Interviewer: The target is a bacterial electron transfer flavoprotein small subunit: MHIVVCIKQVPDTKIIKINPKTNTLDRRSAPAILNPYDAHAVQEAVKIKEKTGATISVLSMGPPQATAIIKKSIEIGADRGYLITDRAFAGADTLATSYALSKALERIGKEFPVDMVICGKHAIDGDTGQVGPGIARRMDIPPVTNVIEVTEVNQEEKTVLIKRKLTHGYELIESEIPCLLTVEKDINQIEYSPMPNMIKAAKYEPVIWAVSDS

The starting design is a 91-residue minibinder: DEENEKYVNHLLSKLKELKEMLKEVKDEDDEEMFEVLKEVLEKIYEEIIRVIFNNFDEEEREYYLEKFGKLEKKFVRIILELMEQIEEEEQ

Where do they meet?

Designer: The binder's first two helices lie against the target's loop residue Tyr192 and helical Met195, Met198, Ile199 and Ala202, with further contacts at Glu75, Lys14 and Ile18. Every structure and outcome here is a prediction; nothing is measured.

Interviewer: What about mutating the binder's isoleucine 78 to leucine and glutamate 89 to methionine?

Designer: Both sit in helix 3, without steady target contact. The variant ranks worse and cannot be placed confidently, which the contacts don't explain. The start remains the working design.

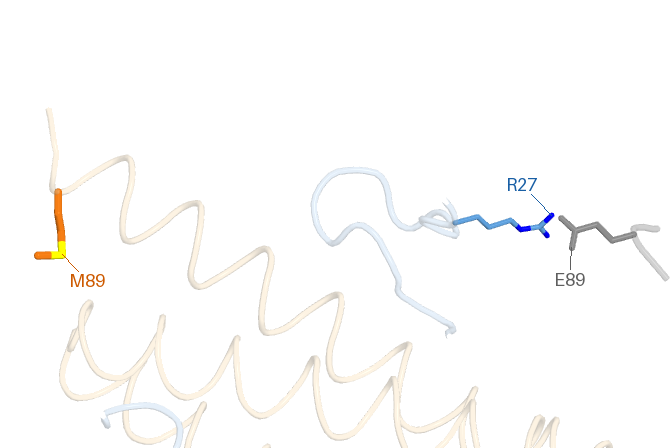
Glutamate 89 to methionine, overlaid on the earlier pose near target Arg27, with the old side chain gray, the new orange and target residues blue. Each close-up shows one of several predicted models, with close polar atoms joined by dashes; the text follows the consensus of the predictions, so the two can differ.

Interviewer: And glutamate 42 to arginine with arginine 50 to glutamate, in helix 2?

Designer: Neither original residue holds a contact. Computed binding goes up, making this the working design. Arg42 rests against target Pro20, and Glu50 forms salt bridges with target Lys14 and Lys17. An acid plausibly suits those lysines better, though either mutation could contribute.

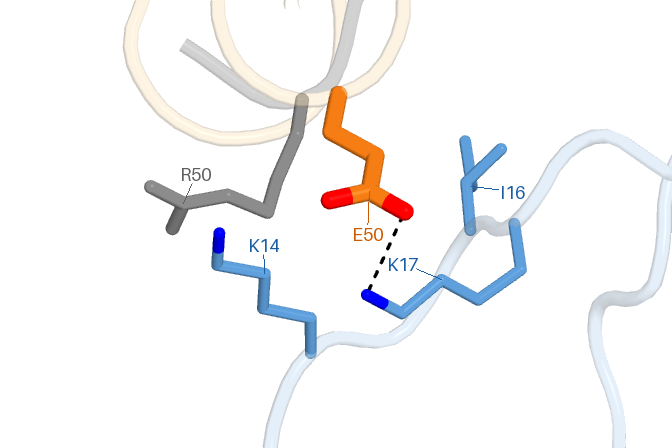
Arginine 50 to glutamate, with target Lys14, Ile16 and Lys17.

Interviewer: Glutamate 3 to asparagine and isoleucine 49 to asparagine?

Designer: Glu3, in helix 1, grazes target Gln189 and Tyr192, while Ile49 packs against target Ile18. This ranks far worse, with no reliable pose. Losing a hydrophobic contact may be responsible, but the mutations aren't separated.

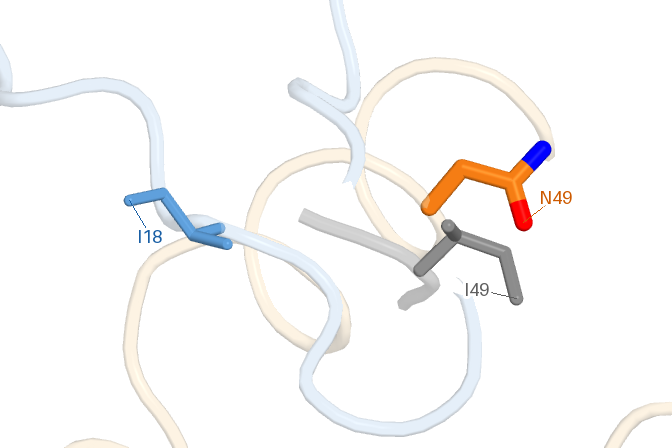
Isoleucine 49 to asparagine, with target Ile18.

Interviewer: Tyrosine 7 to phenylalanine and isoleucine 44 to threonine?

Designer: Tyr7 packs against target Tyr192, also making a backbone hydrogen bond, and Ile44 touches target Met198. The pair is computed to be unfavorable. Phe7 preserves the tyrosine's interactions, but Thr44 loses Met198, and the binder's Glu50 loses target Lys14. The smaller, polar threonine is the likelier cause.

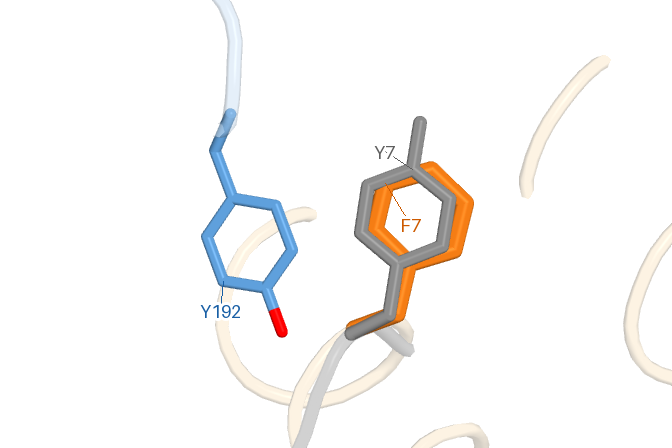
Tyrosine 7 to phenylalanine, with target Tyr192.

Interviewer: What if tyrosine 7 to phenylalanine comes with lysine 14 to asparagine?

Designer: The binder's Lys14 lies against target Met195 and Met198 and hydrogen-bonds to the Ser193 backbone. This is predicted to be neutral, so the working design stays. Asn14 retains Ser193 and Met195, while Phe7 keeps its packing without the hydrogen bond. The lysine's charge seems dispensable.

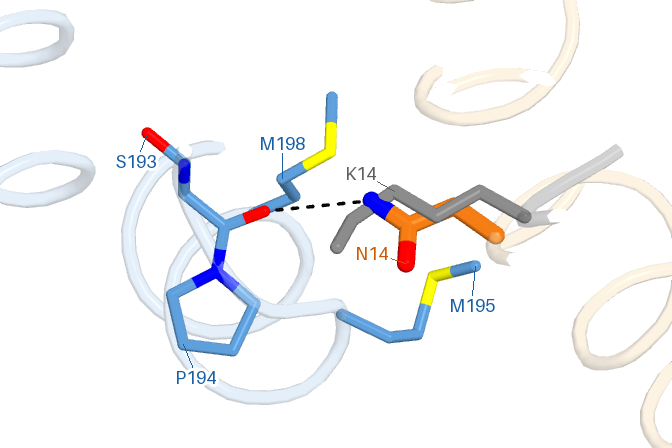
Lysine 14 to asparagine, with target Ser193, Met195 and Met198.

Interviewer: Histidine 10 to tryptophan and glutamate 17 to alanine?

Designer: In helix 1, His10 leans on target Tyr192 and Glu17 brushes Met195. Computed binding goes down. Trp10 still meets Tyr192, Ala17 has no steady partner, and the binder's Lys14 loses target Ser193 and Met198. The bulkier ring may disturb its neighbors.

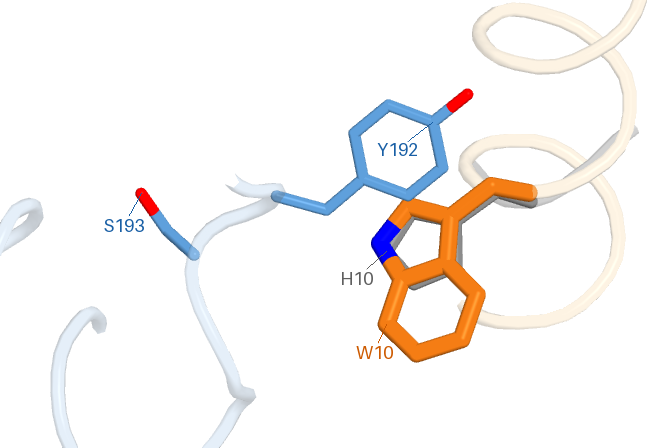
Histidine 10 to tryptophan, with target Tyr192 and Ser193.

Interviewer: Now tyrosine 7 to phenylalanine with lysine 14 to leucine?

Designer: Again, these residues touch the target from Tyr192 to Met198. The variant ranks better and becomes the working design. Leu14 packs against target Met195, and the binder's His10 takes over the Ser193 hydrogen bond, although its Lys43 loses target Glu75. Only position 14 differs from the asparagine variant, so leucine makes the difference, probably by giving methionine a nonpolar partner.

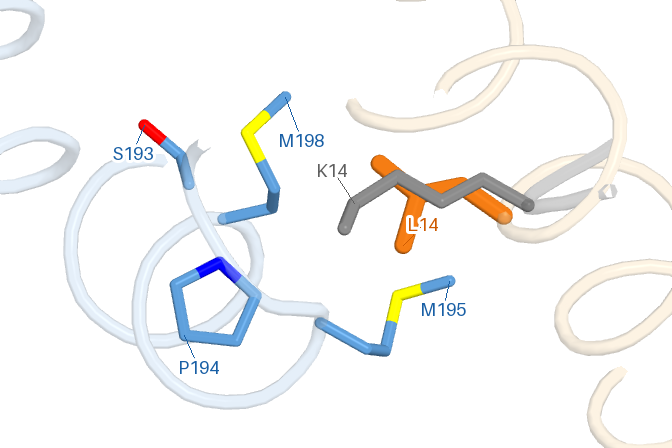
Lysine 14 to leucine, with target Ser193, Pro194, Met195 and Met198.

Interviewer: What about glutamate 50 to tyrosine, phenylalanine 53 to lysine, glutamate 72 to lysine and leucine 80 to phenylalanine together?

Designer: Glu50 pairs with target Lys17 and Phe53 touches target Ile16; the others, in helix 3, have no steady contact. The set is predicted to be beneficial and is carried forward. The pose shifts: Tyr50 hydrogen-bonds to target Asp12 and packs against it and Ile15, while the other new residues hold no contact. The binder's Lys43 regains target Glu75, and its Ile49 leaves target Ile18. Tyrosine's ring and hydroxyl seem suited to this mixed patch, but no mutation can be credited alone.

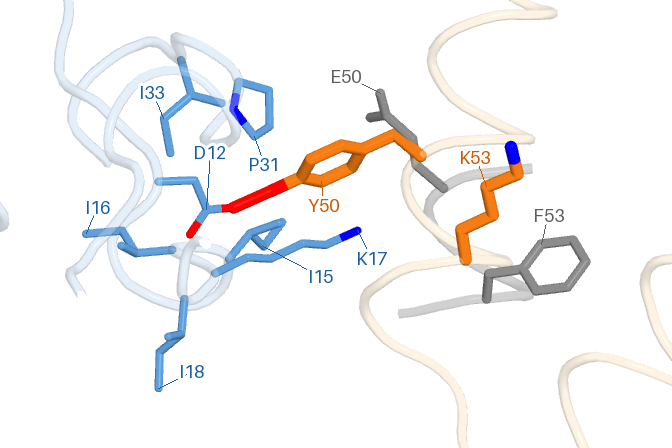
Glutamate 50 to tyrosine and phenylalanine 53 to lysine, with target Asp12, Ile15, Ile16 and Lys17.

Interviewer: Asparagine 54 to aspartate and phenylalanine 56 to leucine?

Designer: Asn54 now touches target Ile15, and Phe56, in a loop, has no steady partner. The ranking is about the same, and neither mutation is kept. The similarly sized Asp54 preserves the contact, and Leu56 adds none.

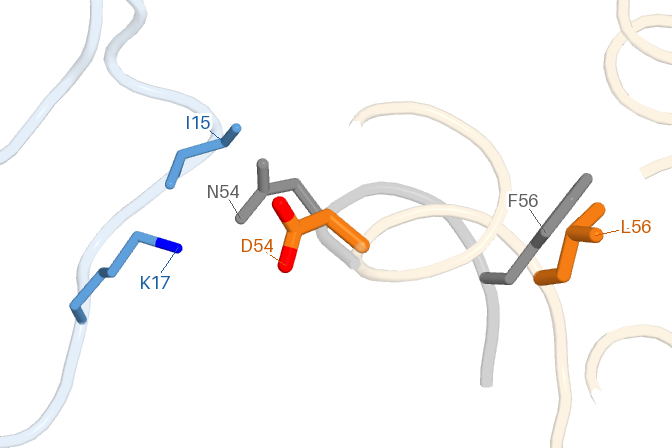
Asparagine 54 to aspartate and phenylalanine 56 to leucine, with target Ile15 and Lys17.

Interviewer: Lysine 6 to phenylalanine and tyrosine 50 to glutamate?

Designer: Lys6 lies along target Tyr192, and Tyr50 holds Asp12 and Ile15. This variant ranks worse. Phe6 only skims Tyr192, and Glu50 has no lasting contact. Glutamate had lysine partners in the earlier pose, but here it would face the acidic Asp12, a likely mismatch.

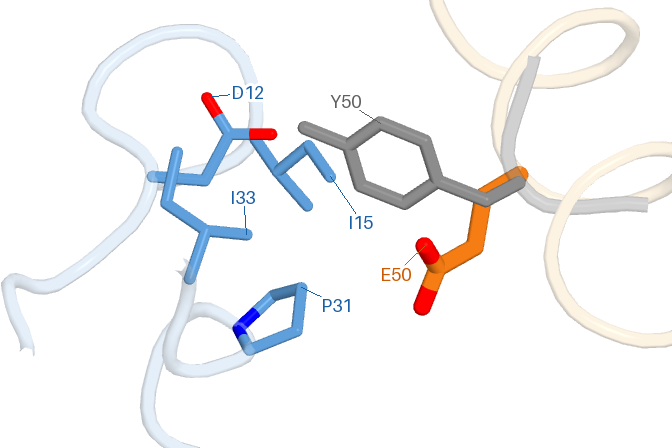
Tyrosine 50 to glutamate, with target Asp12, Ile15, Pro31 and Ile33.

Interviewer: Lysine 43 to glutamine with asparagine 54 to aspartate?

Designer: Lys43 forms a salt bridge with target Glu75, close to the target's like-charged Lys72, and Asn54 touches Ile15. The pair is predicted to be deleterious. Gln43 hydrogen-bonds to Glu75 and the Met198 backbone, while Asp54 now sits near the target's negative Asp12. Since aspartate was tolerated before, the lost salt bridge may matter more.

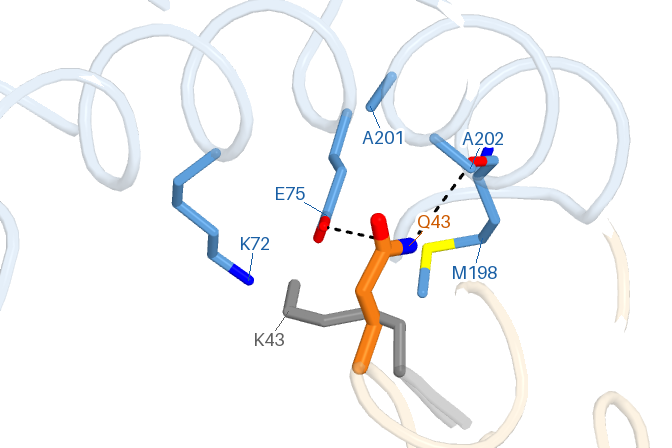
Lysine 43 to glutamine, with target Lys72, Glu75 and Met198.

Interviewer: Glutamate 3 to isoleucine and leucine 18 to alanine?

Designer: They lightly touch target Tyr192 and Met195, respectively. Computed binding goes down. Both replacements stay marginal, and the binder's Glu39 loses target Ala202. The contacts explain little; perhaps alanine supports the helix packing less well.

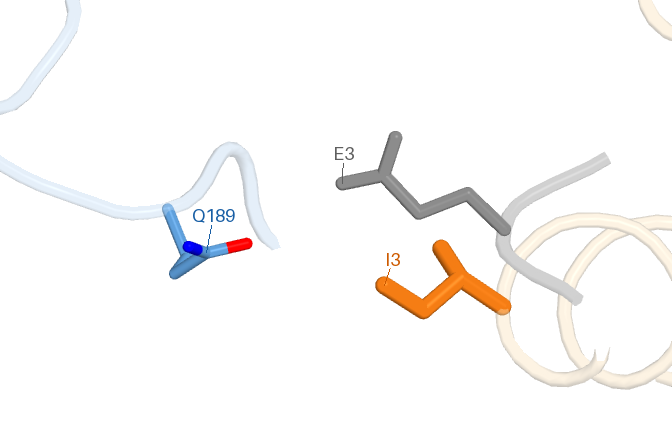
Glutamate 3 to isoleucine, with target Gln189.

Interviewer: Leucine 14 to arginine and glutamate 47 to glutamine?

Designer: Leu14 packs against target Pro194 and Met195, and Glu47 pairs with target Lys72, near Glu75. The result is computed to be unfavorable. Arg14 keeps those contacts and reaches Met198, but Gln47 gives up the salt bridge, and the binder's grip on Tyr192 loosens. Either a charge among methionines or the lost pairing could be responsible.

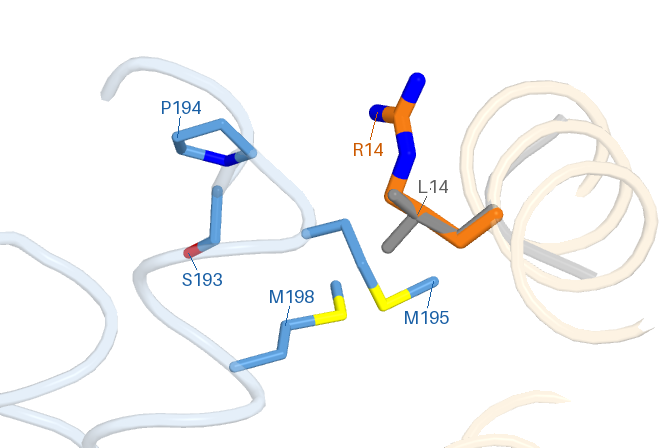
Leucine 14 to arginine, with target Ser193, Pro194, Met195 and Met198.

Interviewer: Isoleucine 49 to glutamate and phenylalanine 56 to leucine?

Designer: Neither has a steady target contact in this pose. The variant ranks better and becomes the working design. The new residues make no contact either, so the interface doesn't explain the gain. Position 49 may accept a polar residue now that it has left target Ile18.

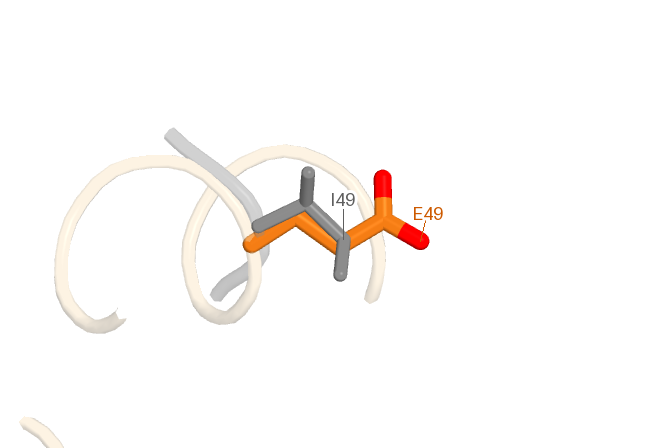
Isoleucine 49 to glutamate, with no target residue close enough to draw.

Interviewer: Glutamate 5 to isoleucine and glutamate 60 to aspartate?

Designer: These sit in helices 1 and 3, off the interface. Computed binding is essentially unchanged, and neither replacement engages the target, so the working design stands.

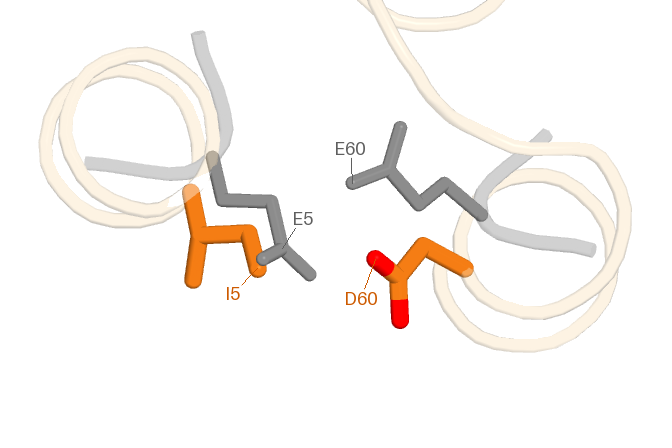
Glutamate 5 to isoleucine and glutamate 60 to aspartate, with no target residue close enough to draw.

Interviewer: Which design is best overall?

Designer: The one that gains Glu49 and Leu56. It ranks far better than the start, with a confidently predicted interface: DEENEKFVNHLLSLLKELKEMLKEVKDEDDEEMFEVLKEVLRKIYEEIEYVIKNNLDEEEREYYLEKFGKLKKKFVRIIFELMEQIEEEEQ

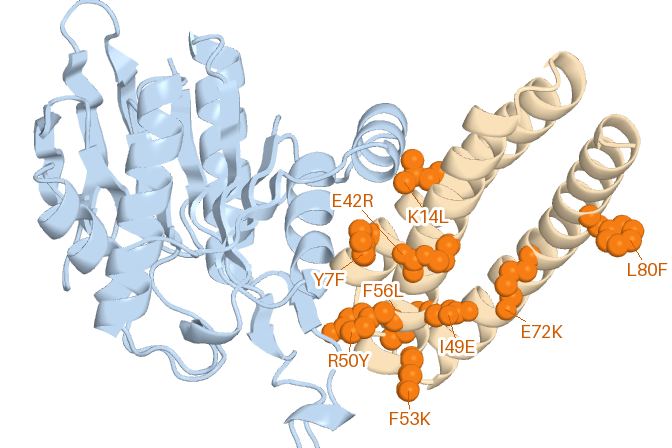
The final complex, with the target pale blue, the binder pale orange and side chains that differ from the start as orange spheres.

Interviewer: What does this target want from a binder?

Designer: The predictions favor a hydrophobic face against target Met195, Met198 and Ile199, supplied by the binder's Leu14, Leu18, Met21, Leu37 and Val40. The binder's Lys6, aromatic Phe7 and His10 gather around target Tyr192, with His10 also bonding to the Ser193 backbone. Along helix 2, they favor positive Lys43 for target Glu75, negative Glu47 for target Lys72, and Tyr50 for target Asp12 and Ile15.

Though mostly inferred from paired mutations, the changes to avoid are neutralizing positions 43 or 47, enlarging 10, shrinking 18 or 44, and putting a charge at 14 or, in this pose, an acid at 50.